# Tuning an antibody Fv against a Bradyrhizobium DUF6894 protein

The Fv covered one face of a helix, the neighboring strands and a few loops on its target, a DUF6894 family protein from Bradyrhizobium. That surface mixed hydrophobic side chains with acidic ones. The structures and all shifts in binding came from computation, and none was checked by measurement.

Target sequence: MLLCTYSISDLTEFESDLAPIILDRDEAQEFASVLAQEILAEMPELICKGMCIVVYDEDGNAIAHAPLGAWQ

Starting Fv: VH: EVKLQESGPGLVAPSQSLSITCTVSGFSLSIQAVNWVRQPPGKGLEWLGMIDLFDREVYNSALKSRLSISKDNSKSQVFLKMNSLQTDDTARYYCAREGLYQSPLAMAYWGQGTSVTVSS VL: DIELTQSPASLAVSLGQRATISCRASKSLLYKGFNLLFWYQQKPGQPPKLLIYLASNRASGVPDRFWGSGSGTDFTLNIHPVEEEDAATYYCQHIDLNTVTFGAGTKLEIK

Numbering is sequential along each chain. Binder residues carry VH or VL, and all others belong to the target. Each variant was built on the current lead, initially the starting Fv.

## The rim and the light-chain side

The first variant combined VH S30->T in CDR-H1 with VL D96->E in CDR-L3. The serine had no stable contact, and the aspartate only grazed target I22. Versus the current lead, the pair was predicted to bind about equally well. Both replacements stayed just as peripheral, which probably explained the indifference, and neither was kept.

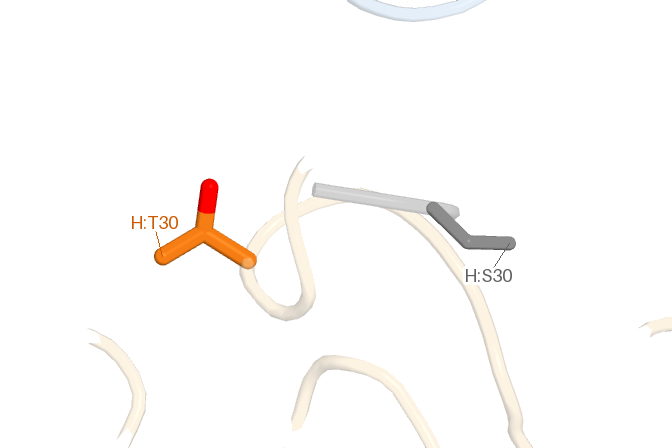
VH S30->T, with the old side chain in gray overlaid on the new pose in orange and no target residue (otherwise blue) near enough to draw. Throughout, dashed lines are the polar contacts of just the one model drawn; the description keeps to bonds found in a majority of the models.

VL K32->S shortened a CDR-L1 lysine that lay against target E58. With serine introduced, what the model showed was steady binding. It only brushed L3 and E58, and VH F54 lost contact with L23. The lysine apparently contributed little despite its acidic neighbor. The lead was unchanged.

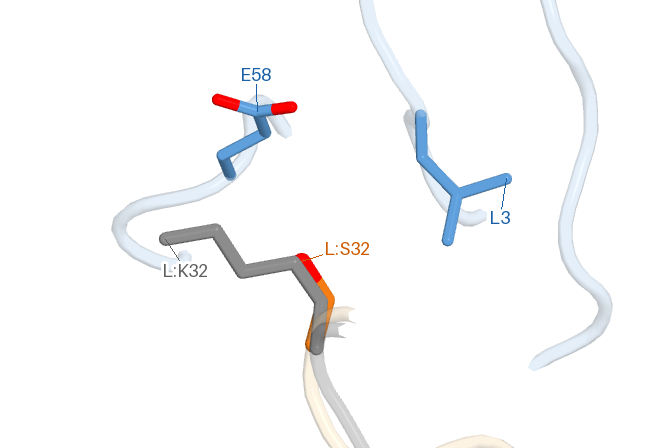
VL K32->S with target L3 and E58.

Next came VH R56->V, VL F34->M and VL D96->V. The CDR-H2 arginine had rested on target M1, the CDR-L1 phenylalanine on T5 and P20, and the aspartate had skimmed I22. Looking at this set, the predicted verdict was strongly unfavorable, and it was dropped. No reliable pose emerged, so contacts could not explain the result. Losing a flat ring over P20 or a positive charge facing an acidic target could each have mattered.

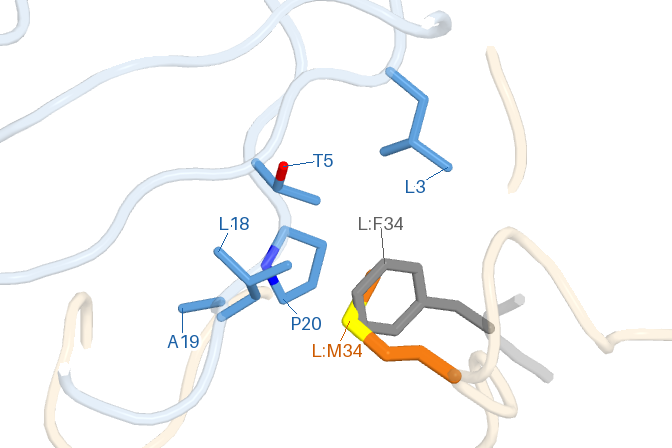
VL F34->M with target L3, T5, L18, A19 and P20.

## The helix face

VH I31->H changed a CDR-H1 isoleucine that sat on target V34 and E38. As a result, predicted affinity was gained, and this became the current lead. Histidine kept both contacts, reached Q37 and hydrogen-bonded to E38. VH L53 also settled on V34, VH L100 met E38, and VH Q102 bonded to E42. A ring that can both pack and donate a hydrogen bond seemed to suit this boundary between a valine and a carboxylate.

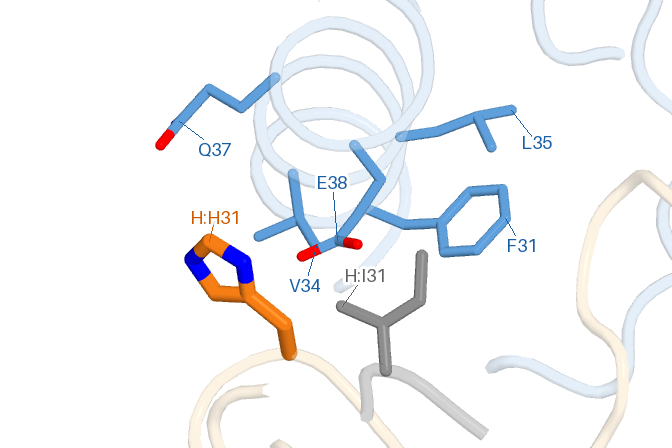
VH I31->H with target F31, V34, L35, Q37 and E38.

VH L100->P was paired with VL K32->L. The CDR-H3 leucine had covered target F31, L35 and E38, while the lysine lay along L3 and E58. Versus the current lead, this variant was predicted to bind worse and was set aside. Proline made no lasting contact, whereas VL L32 kept the lysine's partners and VL L97 picked up L2. Uncovering the hydrophobic helix patch was the likelier cost, though the changes were not separated.

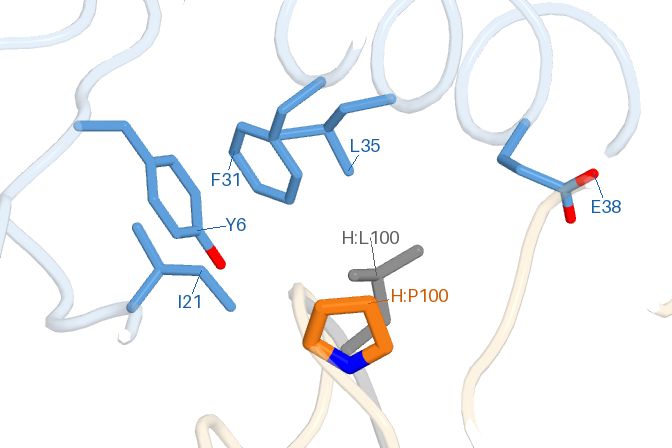
VH L100->P with target Y6, I21, F31, L35 and E38.

Another variant joined VH Q32->Y to VL L97->V. The CDR-H1 glutamine had hardly reached target E38, and the CDR-L3 leucine touched M1, L3 and I22. With both introduced, the prediction was tighter binding, so both entered the lead. Tyrosine lay against E38 and hydrogen-bonded to it, while valine held M1 and I22 but let go of L3. Fuller coverage of E38 was a plausible cause, but the valine could have shared the credit.

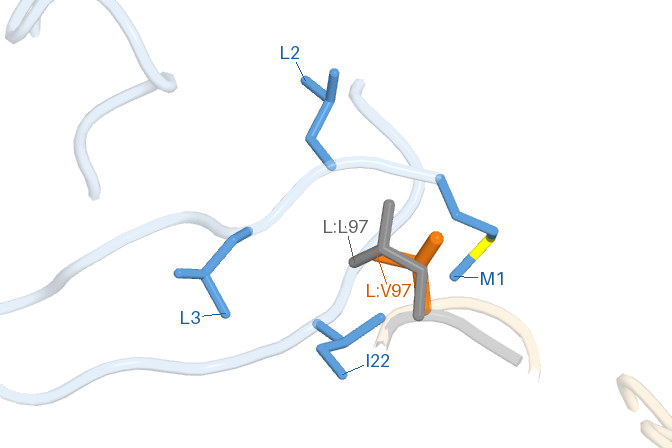
VL L97->V with target M1, L2, L3 and I22.

VH F54->S removed a CDR-H2 ring that spread over target L23, E27, E30 and F31. Looking at this change, the computed verdict was neutral, and phenylalanine stayed. Serine touched E27 and hydrogen-bonded to E30, while VH L53 gained contact with E30 and VH P104 left A19. At this partly acidic spot, new polar contact may have offset the lost packing.

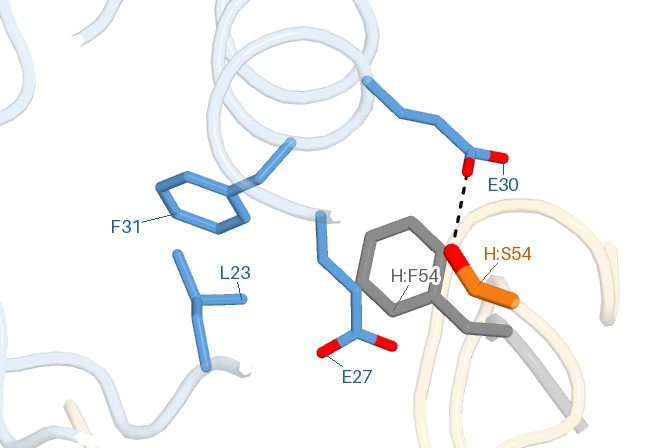
VH F54->S with target L23, E27, E30 and F31.

VH H31->M and VH F54->N then replaced the histidine on target V34 and E38 and that same phenylalanine. As a result, a great deal of predicted affinity was lost, and the lead stood. Methionine retained only V34, and asparagine only E27, with a hydrogen bond. VH L53 came off V34, and VH R56 traded M1 for a salt bridge with D26. Since serine had been tolerated at VH 54, losing the histidine's hold on E38 looked the stronger suspect, although asparagine was never tested alone.

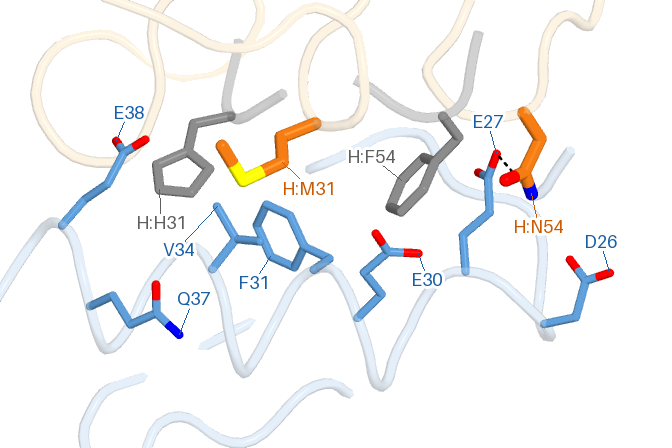
VH F54->N and VH H31->M with target residues including E27, E30, F31, V34 and E38.

## The acidic patches and their margins

VH D52->T, VH R56->K and VL Y31->E were made together. The CDR-H2 aspartate had sat near the like-charged target E27, and the arginine on M1. The CDR-L1 tyrosine had touched L3 and E58, hydrogen-bonding to the latter. Versus the current lead, the trio was predicted to bind better, and all were carried forward.

Threonine just brushed M1, while lysine kept M1 and formed salt bridges with D24 and E27. VL E31 held only L3. In addition, VH V58 reached M1 and VL K32 rested on L3. Replacing repulsion with attraction near E27 probably helped, but no change was isolated, and the glutamate may simply have been a passenger.

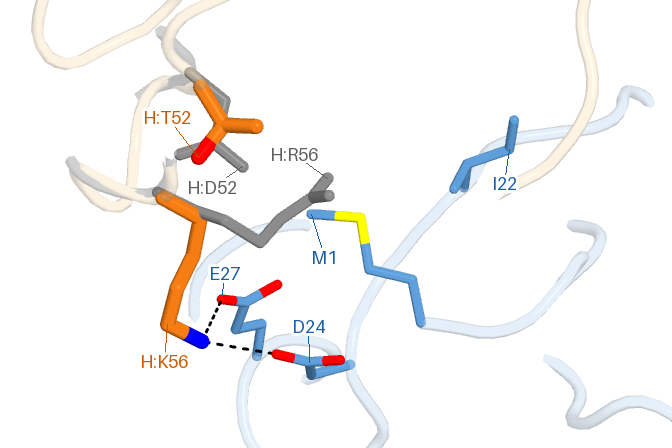
VH R56->K and VH D52->T with target M1, I22, D24 and E27.

VH S30->G removed a side chain that by then grazed target V34. With glycine introduced, modelled binding held steady, and the change was not adopted. The contact remained marginal, suggesting, as threonine had, that little depended on this position.

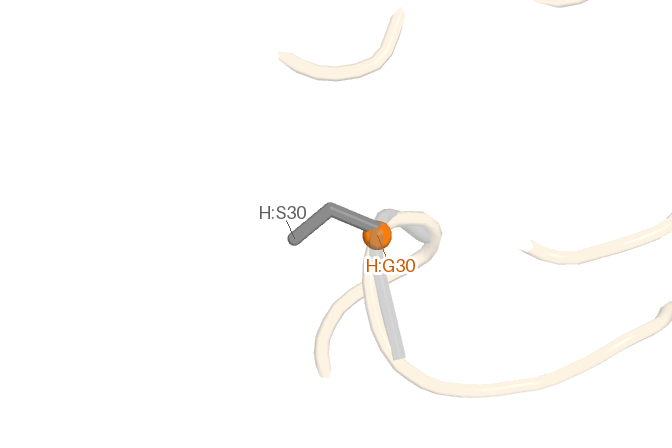
VH S30->G, with no target residue near enough to draw.

VH Y32->F took the hydroxyl from the tyrosine that packed against and bonded to target E38. Looking at this change, the predicted verdict was neutral, so tyrosine remained. Phenylalanine kept the packing without the hydrogen bond, implying that the ring supplied whatever this position contributed.

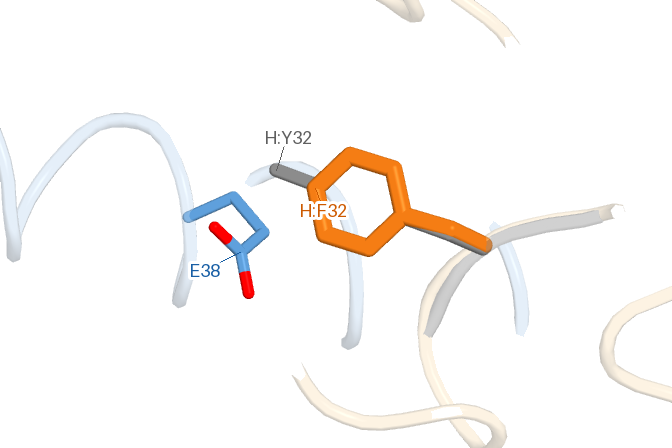
VH Y32->F with target E38.

VH Q102->H was combined with VL K32->L. The CDR-H3 glutamine had hydrogen-bonded to target E42, and the lysine had touched L3 and E58 while bonding to the E58 backbone. As a result of the pair, predicted affinity was neither gained nor lost, and the lead was retained. Histidine preserved the E42 bond, and leucine kept the packing without the backbone bond. Either donor seemed adequate at VH 102, and VL 32 again appeared not to need a charge.

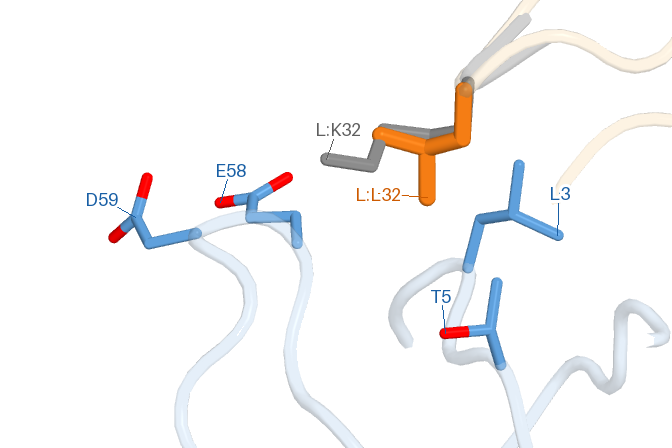
VL K32->L with target L3, T5, E58 and D59.

## Across the strands and the helix

VH T52->I, VH F54->W and VH L105->R came as a set. The threonine had skimmed target M1, the phenylalanine covered L23, E27, E30 and F31, and the CDR-H3 leucine lay along P20, I21 and I22. Versus the current lead, the set was predicted to bind far worse and was discarded. The model could not place the complex with confidence, so any explanation was tentative. Arginine may have put charge on a hydrophobic strand, or the bulkier CDR-H2 residues may have crowded the site.

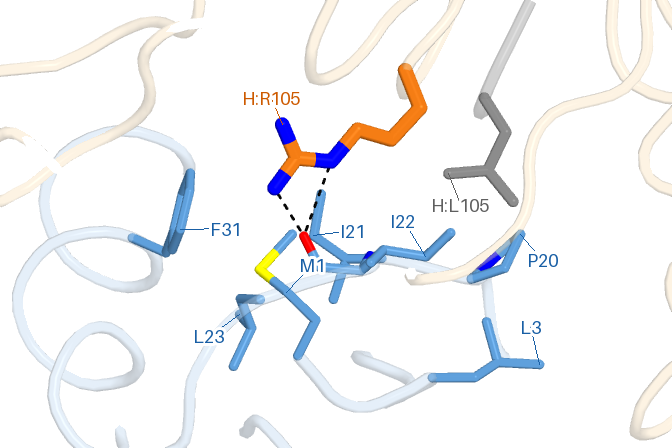
VH L105->R with target residues including P20, I21, I22, L23 and F31.

VH H31->Y was paired with VL L36->Y. The histidine had touched target V34 and bonded to E38, while the CDR-L1 leucine scarcely met L3. With both tyrosines introduced, the model showed looser binding, and neither was kept. VH Y31 still covered V34 and E38 but bonded to Q37 instead, and VL Y36 lay on L3 and P20. Meanwhile, VH V58 left M1, VH Y101 left E38 and VL K32 left L3. The larger rings may have nudged the Fv out of its fit.

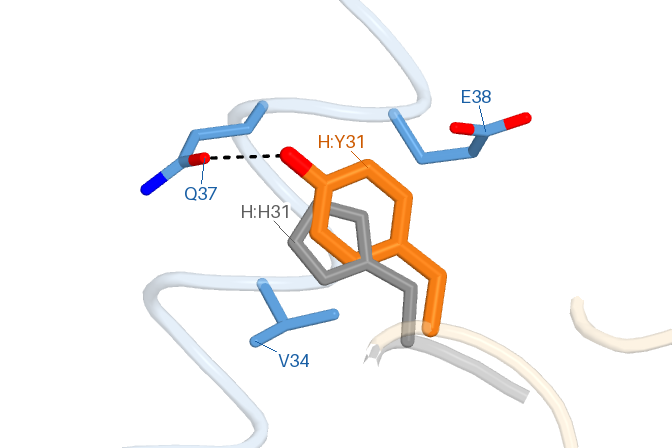
VH H31->Y with target V34, Q37 and E38.

VH Y32->L, VH F54->P and VL I95->S replaced the tyrosine on target E38, the phenylalanine over L23, E27, E30 and F31, and a CDR-L3 isoleucine on I22. Looking at the combination, the computed verdict was unfavorable, leaving the lead in place. Leucine touched V34 and E38, but proline and serine made no stable contact. VH H31 abandoned E38 for F31, VH L53 shifted from V34 to E27, and the VH S28 backbone bonded to E38. That rearrangement and the lost packing could both have contributed.

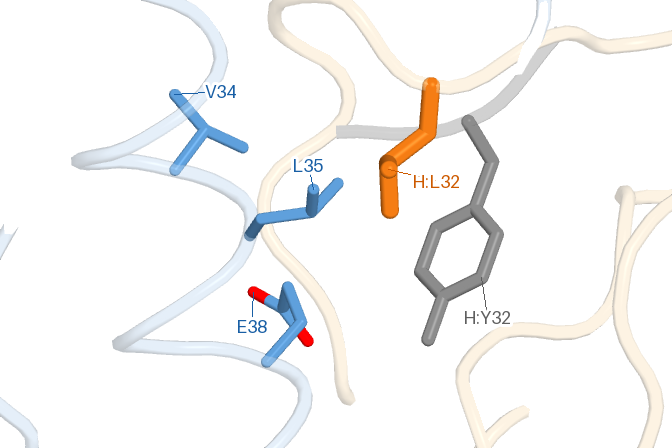
VH Y32->L with target V34, L35 and E38.

VH Y101->L and VH L105->E were combined with VL D96->N. The CDR-H3 tyrosine had spanned target Y6, L35, E38 and I39 and bonded to E42. The leucine lay along P20, I21 and I22, and the aspartate grazed I22. As a result of these changes, predicted affinity was lost, and none was adopted. VH L101 kept only Y6 and I39. VH E105 touched P20 and I21 and bonded to the I22 backbone, while asparagine stayed marginal. Shorter reach across the helix and a charge on the hydrophobic strand were both plausible costs.

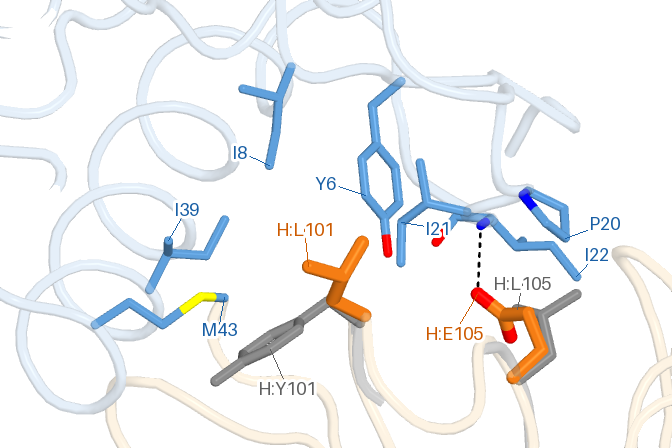
VH Y101->L and VH L105->E with target residues including Y6, P20, I21, I22 and I39.

## The whole interface

The best design carried VH I31->H, VH Q32->Y, VH D52->T, VH R56->K, VL Y31->E and VL L97->V. It was predicted to bind far better than the starting Fv, with a confidently modelled interface.

Final Fv: VH: EVKLQESGPGLVAPSQSLSITCTVSGFSLSHYAVNWVRQPPGKGLEWLGMITLFDKEVYNSALKSRLSISKDNSKSQVFLKMNSLQTDDTARYYCAREGLYQSPLAMAYWGQGTSVTVSS VL: DIELTQSPASLAVSLGQRATISCRASKSLLEKGFNLLFWYQQKPGQPPKLLIYLASNRASGVPDRFWGSGSGTDFTLNIHPVEEEDAATYYCQHIDVNTVTFGAGTKLEIK

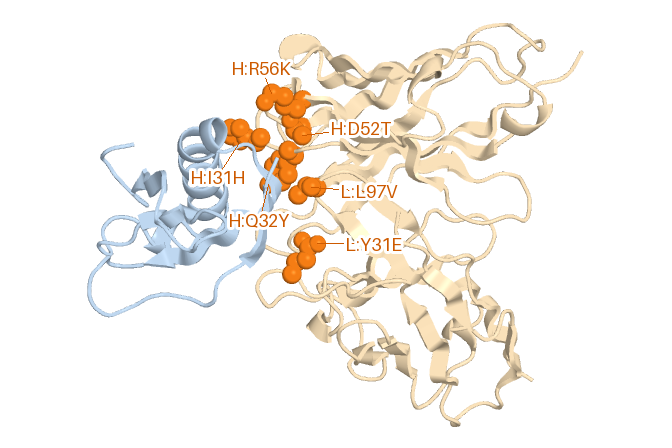
The final complex, with the target in pale blue, the binder in pale orange and side chains that differ from the start as orange spheres.

On the helix, the predictions favored histidine at VH 31, bonding to target E38 while covering V34. This was the only gain traced to a single change. They also favored an aromatic ring at VH 32 and accepted glutamine or histidine at VH 102, facing E42. Near D24 and E27, they favored a neutral VH 52 alongside lysine at VH 56.

The hydrophobic contacts came largely from VH L100 and VH Y101 on the helix, and from VH L105, VL F34, VL I95 and VL V97 along target P20 to I22. The predictions favored preserving large nonpolar or aromatic side chains there, with a modest one sufficing at VL 97, though all this evidence came from combined changes. VH 30 and VL 32 were tolerant, and VH 54 accepted serine as well as phenylalanine.

Overall, the predictions favored avoiding an acid beside target E27, charge at VH 105, proline at VH 54 or VH 100, and anything that broke the bond between VH H31 and target E38.